Mutations in a nanobody designed against tubulin-specific chaperone A

The target is tubulin-specific chaperone A from Metschnikowia.

Target sequence: MMAPSHLKVHTSALERLMKERTMYLKEVEEGSKQIEEMKLREAESYEIKKQEELVRESQRAIVAVDIKLEKEKKCLSDIILDYDGAESLEAAKDVLKRYEIVFGAR

Starting nanobody, numbered sequentially along the chain: QVQLVESGGGLVRTGGSLRLSCAASGSIFGNHVIKWYRQAPGLQREWIATIFSKRIIIYASSVEGRFTGSRENEETVYLYLNNLEPEDTAVYYCEVRLLRSGVGYWGQGTQVTVSS

The two are predicted to dock like this:
């Protein structure tokens, strides 16, 4: 068994980061909804603050993931530019397309 | 220092075709990609294609199969717009994005208008 190629390693890294980001976004959305529900039923202040801290943790995780995503996107783009090997580029192209859909409108 | 000029926009009927050009002034040094975007009135700018090389191009799903990118030479790329719909009406922009620095140089855009 050969070690995974440079192309495969960085494609997989970007894929994992994209998935991870989606997970944290879902946590923020669900946690924020729960906070609003807790406020409506007049939950104890400390319970609401605890849930707010969990949402803030997920928001901080998104910031960290976005930094890593930009770094991995640049690396994978560079690999593709100079690619002269025999491996299919379809997975790399697919994850870069998904990246551009999320981030490319800046 | 690179400057980009888009051209080839215009008025076309539904189902029609246009060829957009993006021409760079001078040589682009270093690893880069060329990207196409469009912006319709009142909407956010939309990424539509990234040209890595003559052979490696990725497209947004909204235009895949209808739009084709190509590189004419080191200073000029094209975007062929086929089977145009009114929803494709927008200002189309190209950008050179340097990979190492992340710096982008933009053109001023070219208007594409698709009538019913």
């Amino acid at each position: 068994m050969m070690a995974p190629s440079h192309l495969k390693v960085h494609t997989s890294a970007l894929e994992r980061l994209m998935k991870e980001r989606t997970m944290y976004l879902k946590e923020v959305e669900e946690g924020s909804k729960q906070i609003e529900e807790m406020k409506l039923r007049e939950a104890e202040s400390y319970e609401i603050k605890k849930q707010e801290e969990l949402v803030r943790e997920s928001q901080r995780a998104i910031v960290a993931v976005d930094i890593k995503l930009e770094k991995e996107k640049k690396c994978l783009s560079d690999i593709i530019l100079d690619y002269d090997g025999a491996e299919s580029l379809e997975a790399a192209k697919d994850v870069l397309k998904r990246y551009e859909i999320v981030f490319g409108a800046r | 220092q690179v400057q980009l000029v888009e051209s080839g926009g215009g008025l076309v009927r539904t189902g029609g075709s246009l060829r957009l050009s993006c021409a760079a002034s001078g040589s682009i040094f270093g690893n880069h990609v060329i990207k196409w975007y469009r912006q319709a009135p009142g909407l956010q700018r939309e990424w539509i294609a990234t040209i890595f090389s003559k052979r490696i191009i990725i497209y947004a799903s909204s235009v895949e199969g209808r739009f084709t990118g190509s590189r004419e030479n080191e200073e000029t790329v094209y975007l062929y717009l086929n089977n145009l719909e009114p929803e494709d009406t927008a200002v189309y922009y190209c950008e050179v994005r340097l990979l190492r620095s992340g710096v982008g140089y933009w053109g001023q855009g070219t208007q594409v208008t698709v009538s019913s």

All structures and outcomes described here are computed predictions, and none has been measured.

The starting nanobody serves as the template, the best design so far. The first mutant carries K to T at position 35, Y to F at position 59 and R to K at position 100. Binder K35 forms a salt bridge with target E100 but lies near target K73, while the other two graze target K97 and K74, respectively. The mutant is a poorer predicted binder. Neither T35 nor K100 holds a contact, and the lost bridge probably outweighs any relief from repulsion.

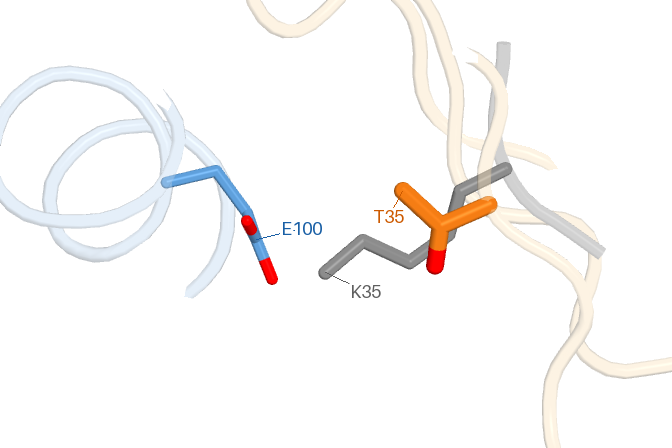
K to T at position 35 beside target E100, with the old side chain gray, the new one orange and the target blue. The close-ups each come from a single predicted structure, whose polar contacts are dashed; the text follows the consensus of the predictions, so the two can differ.

The second mutant combines I to S at position 58, L to Q at position 99 and R to L at position 100. Binder I58 rests against target K93 and L96, and L99 against target S77, D78 and L81. These mutations are predicted to diminish binding sharply. No reliable pose emerges, plausibly because two hydrophobic contact residues turn polar.

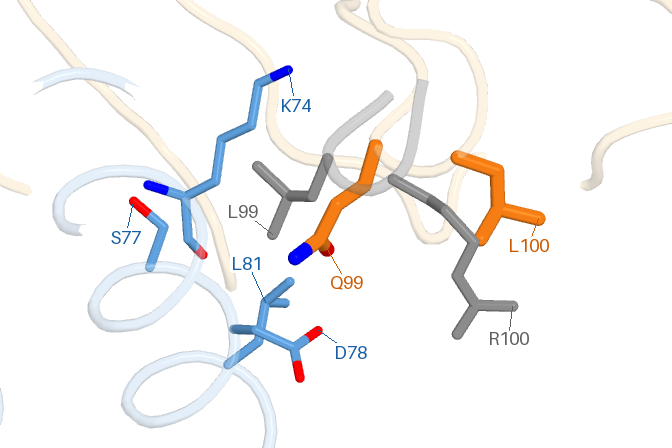
L to Q at position 99 and R to L at position 100, overlaid on the template's pose near target K74, S77, D78 and L81.

Next come I to V at position 56, L to K at position 99 and R to Y at position 100. Binder I56 touches target I80 and L89. The result is a poorer predicted binder. V56 keeps those contacts, K99 bridges to target D82 and Y100 makes a backbone hydrogen bond with target K74. However, binder N31 loses its hydrogen bond to target D78, which may offset these gains.

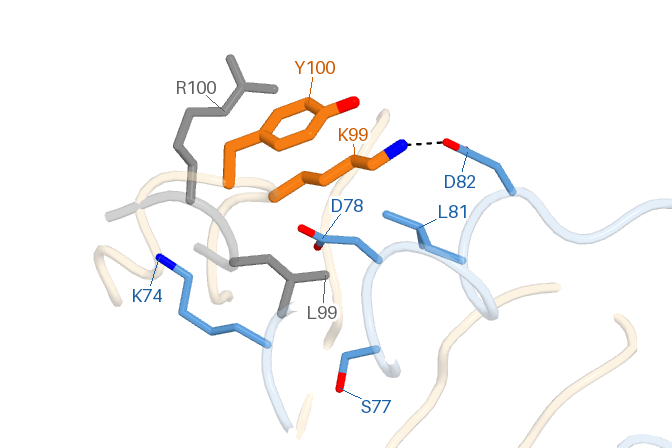
L to K at position 99 and R to Y at position 100, with target K74, D78, L81 and D82.

Another mutant has I to K at position 58, L to G at position 99 and G to D at position 102, replacing two packing residues and a glycine that brushes target K74. It is a much poorer predicted binder and cannot be placed with confidence. Glycine removes a packing side chain, and lysine may be repelled by target K93.

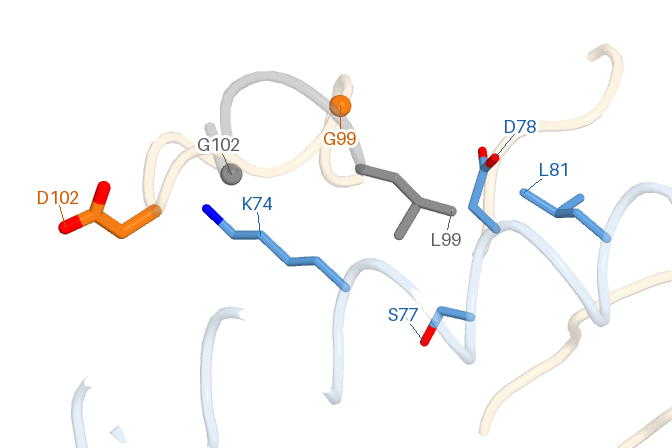
L to G at position 99 and G to D at position 102, overlaid on the template's pose near target K74, D78 and L81.

The fifth mutant carries F to S at position 29, H to Y at position 32 and L to V at position 99. Binder F29 has no lasting contact, H32 skims target L81, and L99 covers target S77, D78 and L81. This combination is predicted to boost binding and becomes the template. V99 settles against target K74 and D78, and binder R100 gains a backbone hydrogen bond with K74, although binder R45 approaches the like-charged target R106. The smaller valine may seat the CDR3 loop better, but its effect is not isolated.

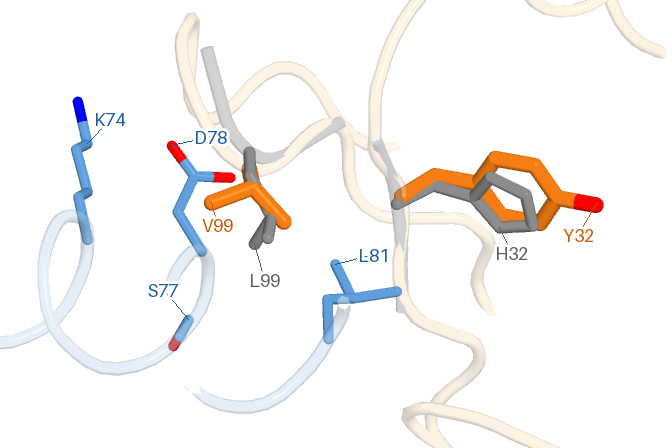
L to V at position 99 and H to Y at position 32, with target K74, S77, D78 and L81.

This template receives Y to N at position 32, F to Q at position 52 and I to T at position 57. Binder F52 lies across target S77, I80 and L81, whereas the other two are peripheral. Predicted binding diminishes greatly. Q52 hydrogen-bonds to target S77 and touches target L96 but leaves I80 and L81, suggesting that an amide cannot replace the ring on this hydrophobic patch.

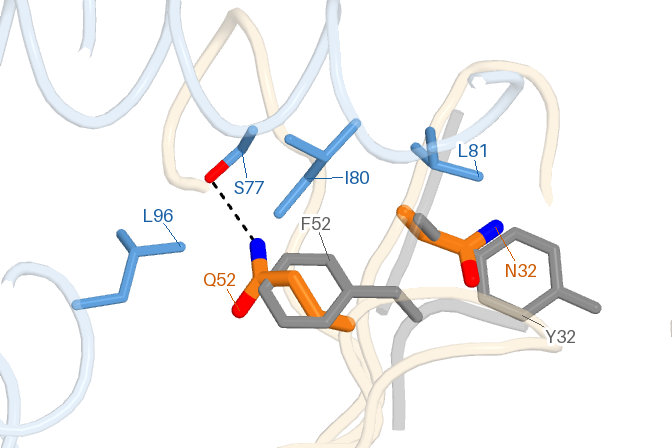
F to Q at position 52 and Y to N at position 32, with target S77, I80, L81 and L96.

The seventh mutant has Y to M at position 32, I to E at position 56 and I to K at position 58. The two isoleucines together cover target I80, L89, K93 and L96. It is a far poorer predicted binder, with no dependable pose. Burying charges against this largely nonpolar surface is the likely cost.

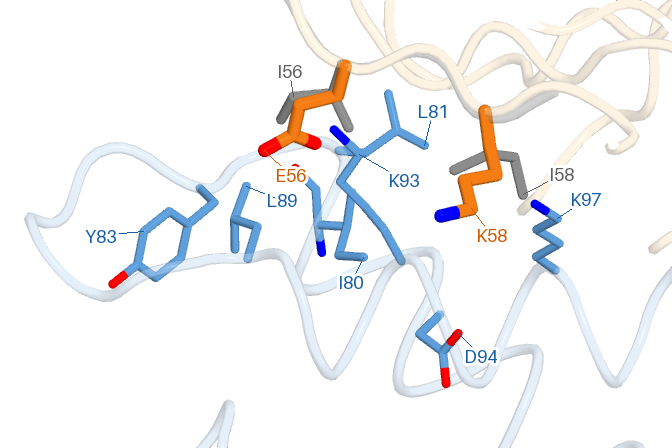
I to K at position 58 and I to E at position 56, overlaid on the template's pose near target I80, L89, K93 and K97.

The next mutations are Y to S at position 59, V to F at position 99 and S to G at position 101. Only binder V99 makes substantial contact, with target K74 and D78. Binding is predicted to diminish steeply, and the docking becomes uncertain. Phenylalanine may be too bulky here, and glycine may loosen the loop.

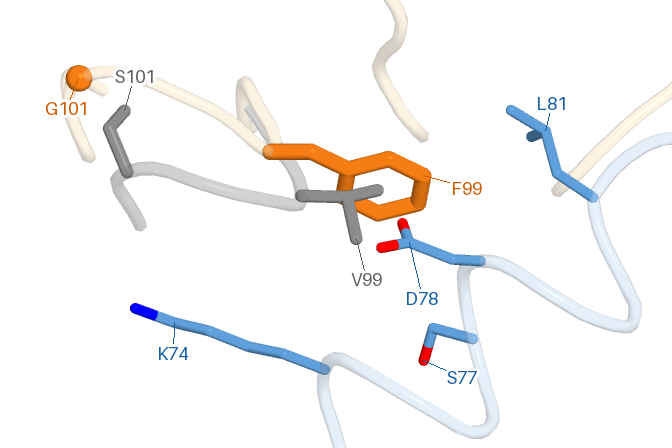
V to F at position 99 and S to G at position 101, with target K74, S77, D78 and L81.

The ninth mutant joins Y to W at position 32, F to M at position 52 and R to S at position 55. Binder F52 covers the patch around target I80, and R55 hydrogen-bonds to the backbone of target Y83. A much poorer predicted binder results. M52 touches target S77, L81 and L96 but not I80, S55 lacks the hydrogen bond, and binder I56 leaves target L89. Looser CDR2 packing probably contributes.

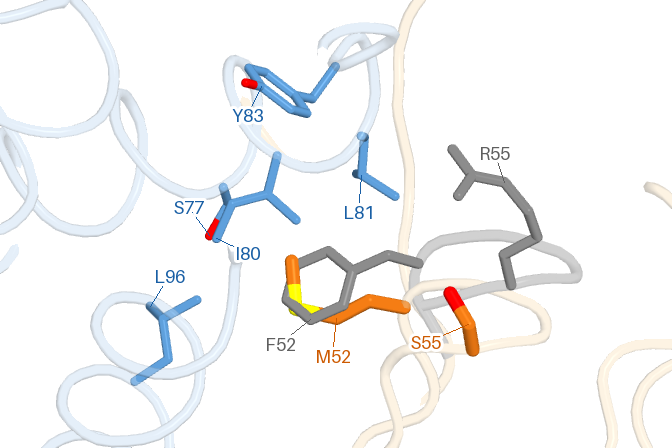
F to M at position 52 and R to S at position 55, with target S77, I80, L81, Y83 and L96.

The tenth mutant carries N to R at position 31, R to K at position 55 and G to N at position 102. Binder N31 hydrogen-bonds to target D78 and touches target L81, R55 holds the target Y83 backbone, and G102 grazes target K74. It is a better predicted binder and becomes the template. R31 forms salt bridges with target D78 and D82, bonds to the D78 backbone and still touches L81. N102 hydrogen-bonds to target E70 and K73 and leans on K74, while K55 disengages. The new polar contacts at either or both positions likely outweigh that loss.

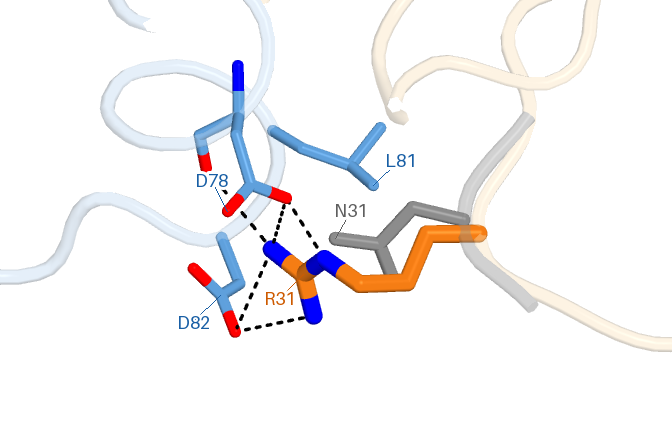
N to R at position 31, with target D78, L81 and D82.

The new template takes Y to R at position 32, Y to P at position 59 and N to D at position 102. The tyrosines only skim target L81 and K97, while binder N102 links target E70 and K73. The set is predicted to diminish binding greatly. D102 bridges to target K74 but loses both hydrogen bonds and sits near the negative E70. This repulsion, or backbone strain from proline, may be responsible.

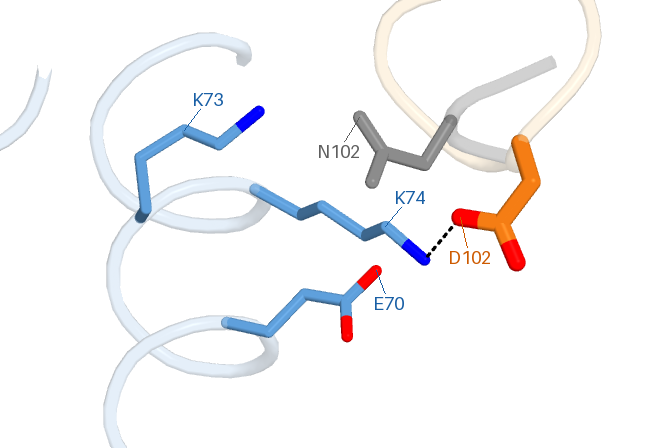
N to D at position 102, with target E70, K73 and K74.

The twelfth mutant has F to L at position 52, Y to E at position 59 and V to T at position 99. In the template, F52 meets target S77, I80 and L81, and V99 meets target S77 and D78. This is a far poorer predicted binder, without a trustworthy pose. Losing the ring and adding polarity plausibly weakens packing around target S77.

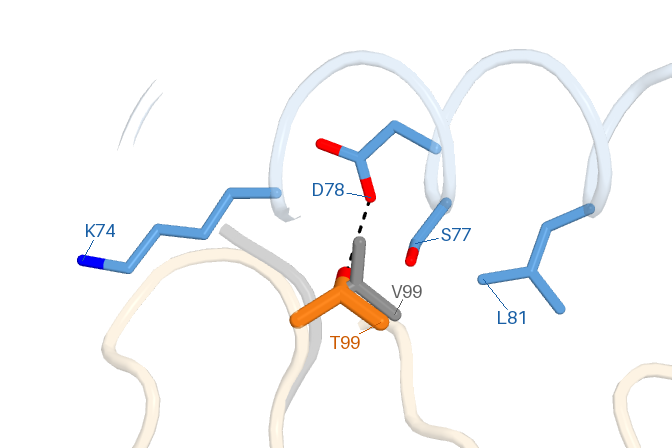
V to T at position 99, with target K74, S77, D78 and L81.

A further mutant combines I to Y at position 56, S to N at position 101 and N to A at position 102. Binder I56 touches target I80 and L89, and N102 bonds to target E70 and K73. Predicted binding is much diminished. Y56 additionally reaches target Y83, but A102 makes no hydrogen bonds and binder R100 loses its salt bridge to target D78. The extra packing apparently cannot repay these polar losses.

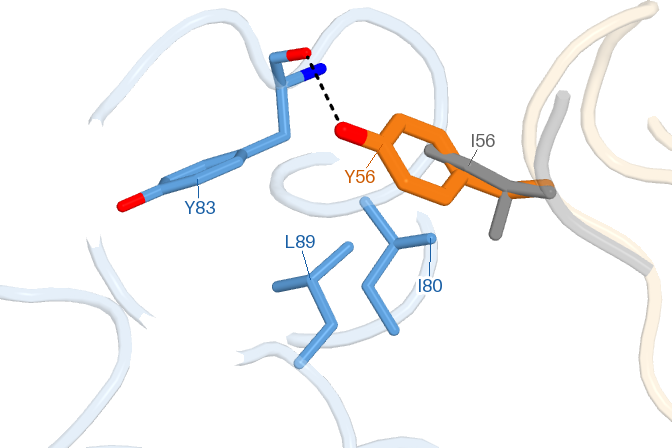
I to Y at position 56, with target I80, Y83 and L89.

The fourteenth mutant carries Y to M at position 32, Y to R at position 59 and R to Q at position 100. Only binder R100 is firmly engaged, pairing with target D78. The mutant is a poorer predicted binder. M32 and R59 stay marginal and Q100 finds no stable partner, so the missing salt bridge is the likeliest cause.

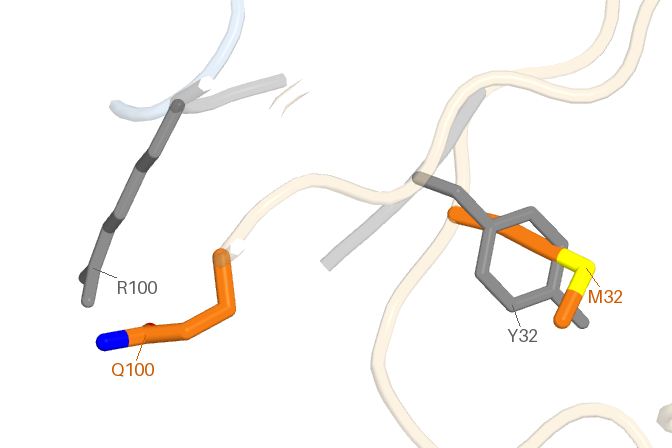
R to Q at position 100 and Y to M at position 32, with the template overlaid on the mutant's pose and no target residue close enough to draw.

Next are F to M at position 52, S to P at position 53 and I to L at position 58. Binder F52 and I58 cover the target's hydrophobic patch, and S53 brushes target L81. Together the mutations are predicted to diminish binding sharply. L58 preserves contact with target K93 and L96, but M52 retains only target L81, which P53 also meets. Binder R31 releases target D78, suggesting that the disturbance spreads from CDR2 to CDR1.

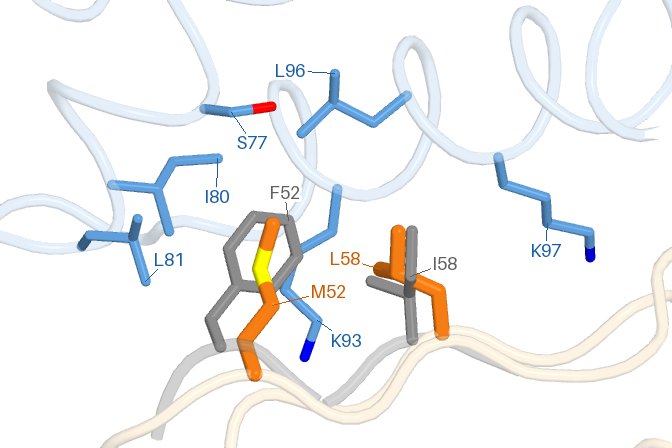
F to M at position 52 and I to L at position 58, with target S77, I80, L81, K93 and L96.

The sixteenth mutant has V to P at position 33, R to M at position 100 and N to K at position 102. Binder V33 grazes target L81, R100 pairs with target D78, and N102 contacts target E70, K73 and K74. It is a much poorer predicted binder, and its placement is unresolved. Methionine cannot form the salt bridge, and K102 may be repelled by the target lysines.

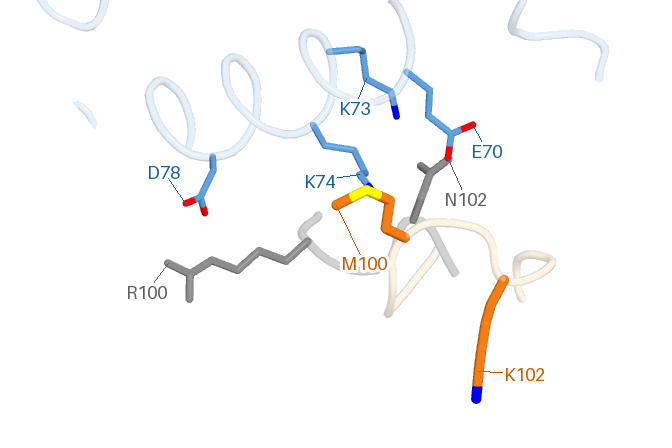
R to M at position 100 and N to K at position 102, overlaid on the template's pose near target E70, K73, K74 and D78.

Another mutant brings T to H at position 50, R to K at position 100 and N to H at position 102. Binder T50 just reaches target E100, while R100 and N102 hold target D78, E70 and K73. Binding is predicted to diminish greatly. H50 gains a hydrogen bond to target E100, but H102 only rests on target K74, and binder K100 and R31 both lose target D78. This polar network seems to need particular side-chain shapes as well as charge.

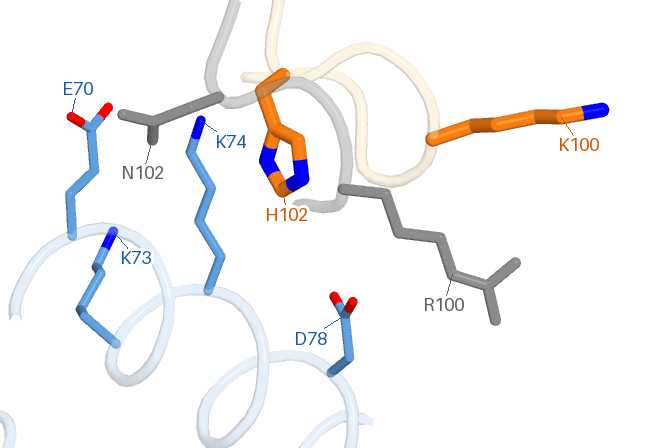
N to H at position 102 and R to K at position 100, with target E70, K73, K74 and D78.

The best design overall is the tenth mutant, which carries S29, R31, Y32, K55, V99 and N102. It is a far better predicted binder than the starting nanobody, and its interface is modelled with confidence.

Final sequence: QVQLVESGGGLVRTGGSLRLSCAASGSISGRYVIKWYRQAPGLQREWIATIFSKKIIIYASSVEGRFTGSRENEETVYLYLNNLEPEDTAVYYCEVRLVRSNVGYWGQGTQVTVSS

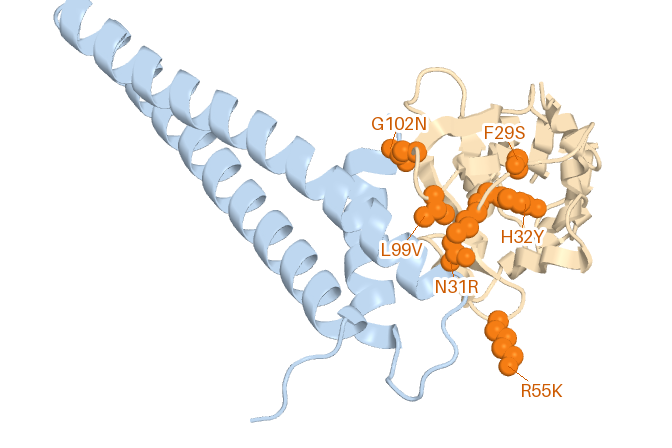
The whole final complex, with the target pale blue, the binder pale orange and side chains that differ from the start as orange spheres.

The predictions favor a hydrophobic center on the binder, with aromatic F52 and branched I56 and I58 covering target I80, L81, L89 and L96, and a compact valine at position 99. Around this center they favor arginines at positions 31 and 100 facing the acidic patch of target D78 and D82, and a neutral amide at position 102 between target E70 and K73. Retained contacts complete the site: binder K35 pairs with target E100, binder S61 and E64 engage target K97, and binder Y37 and W47 lie against target G104.

The predictions disfavor charged or polar residues in the hydrophobic center, loss of the ring at position 52, a charge at position 102, replacement of R100 even by lysine, and prolines beside the contact residues. Because every mutant changes several residues at once, each of these preferences remains an inference.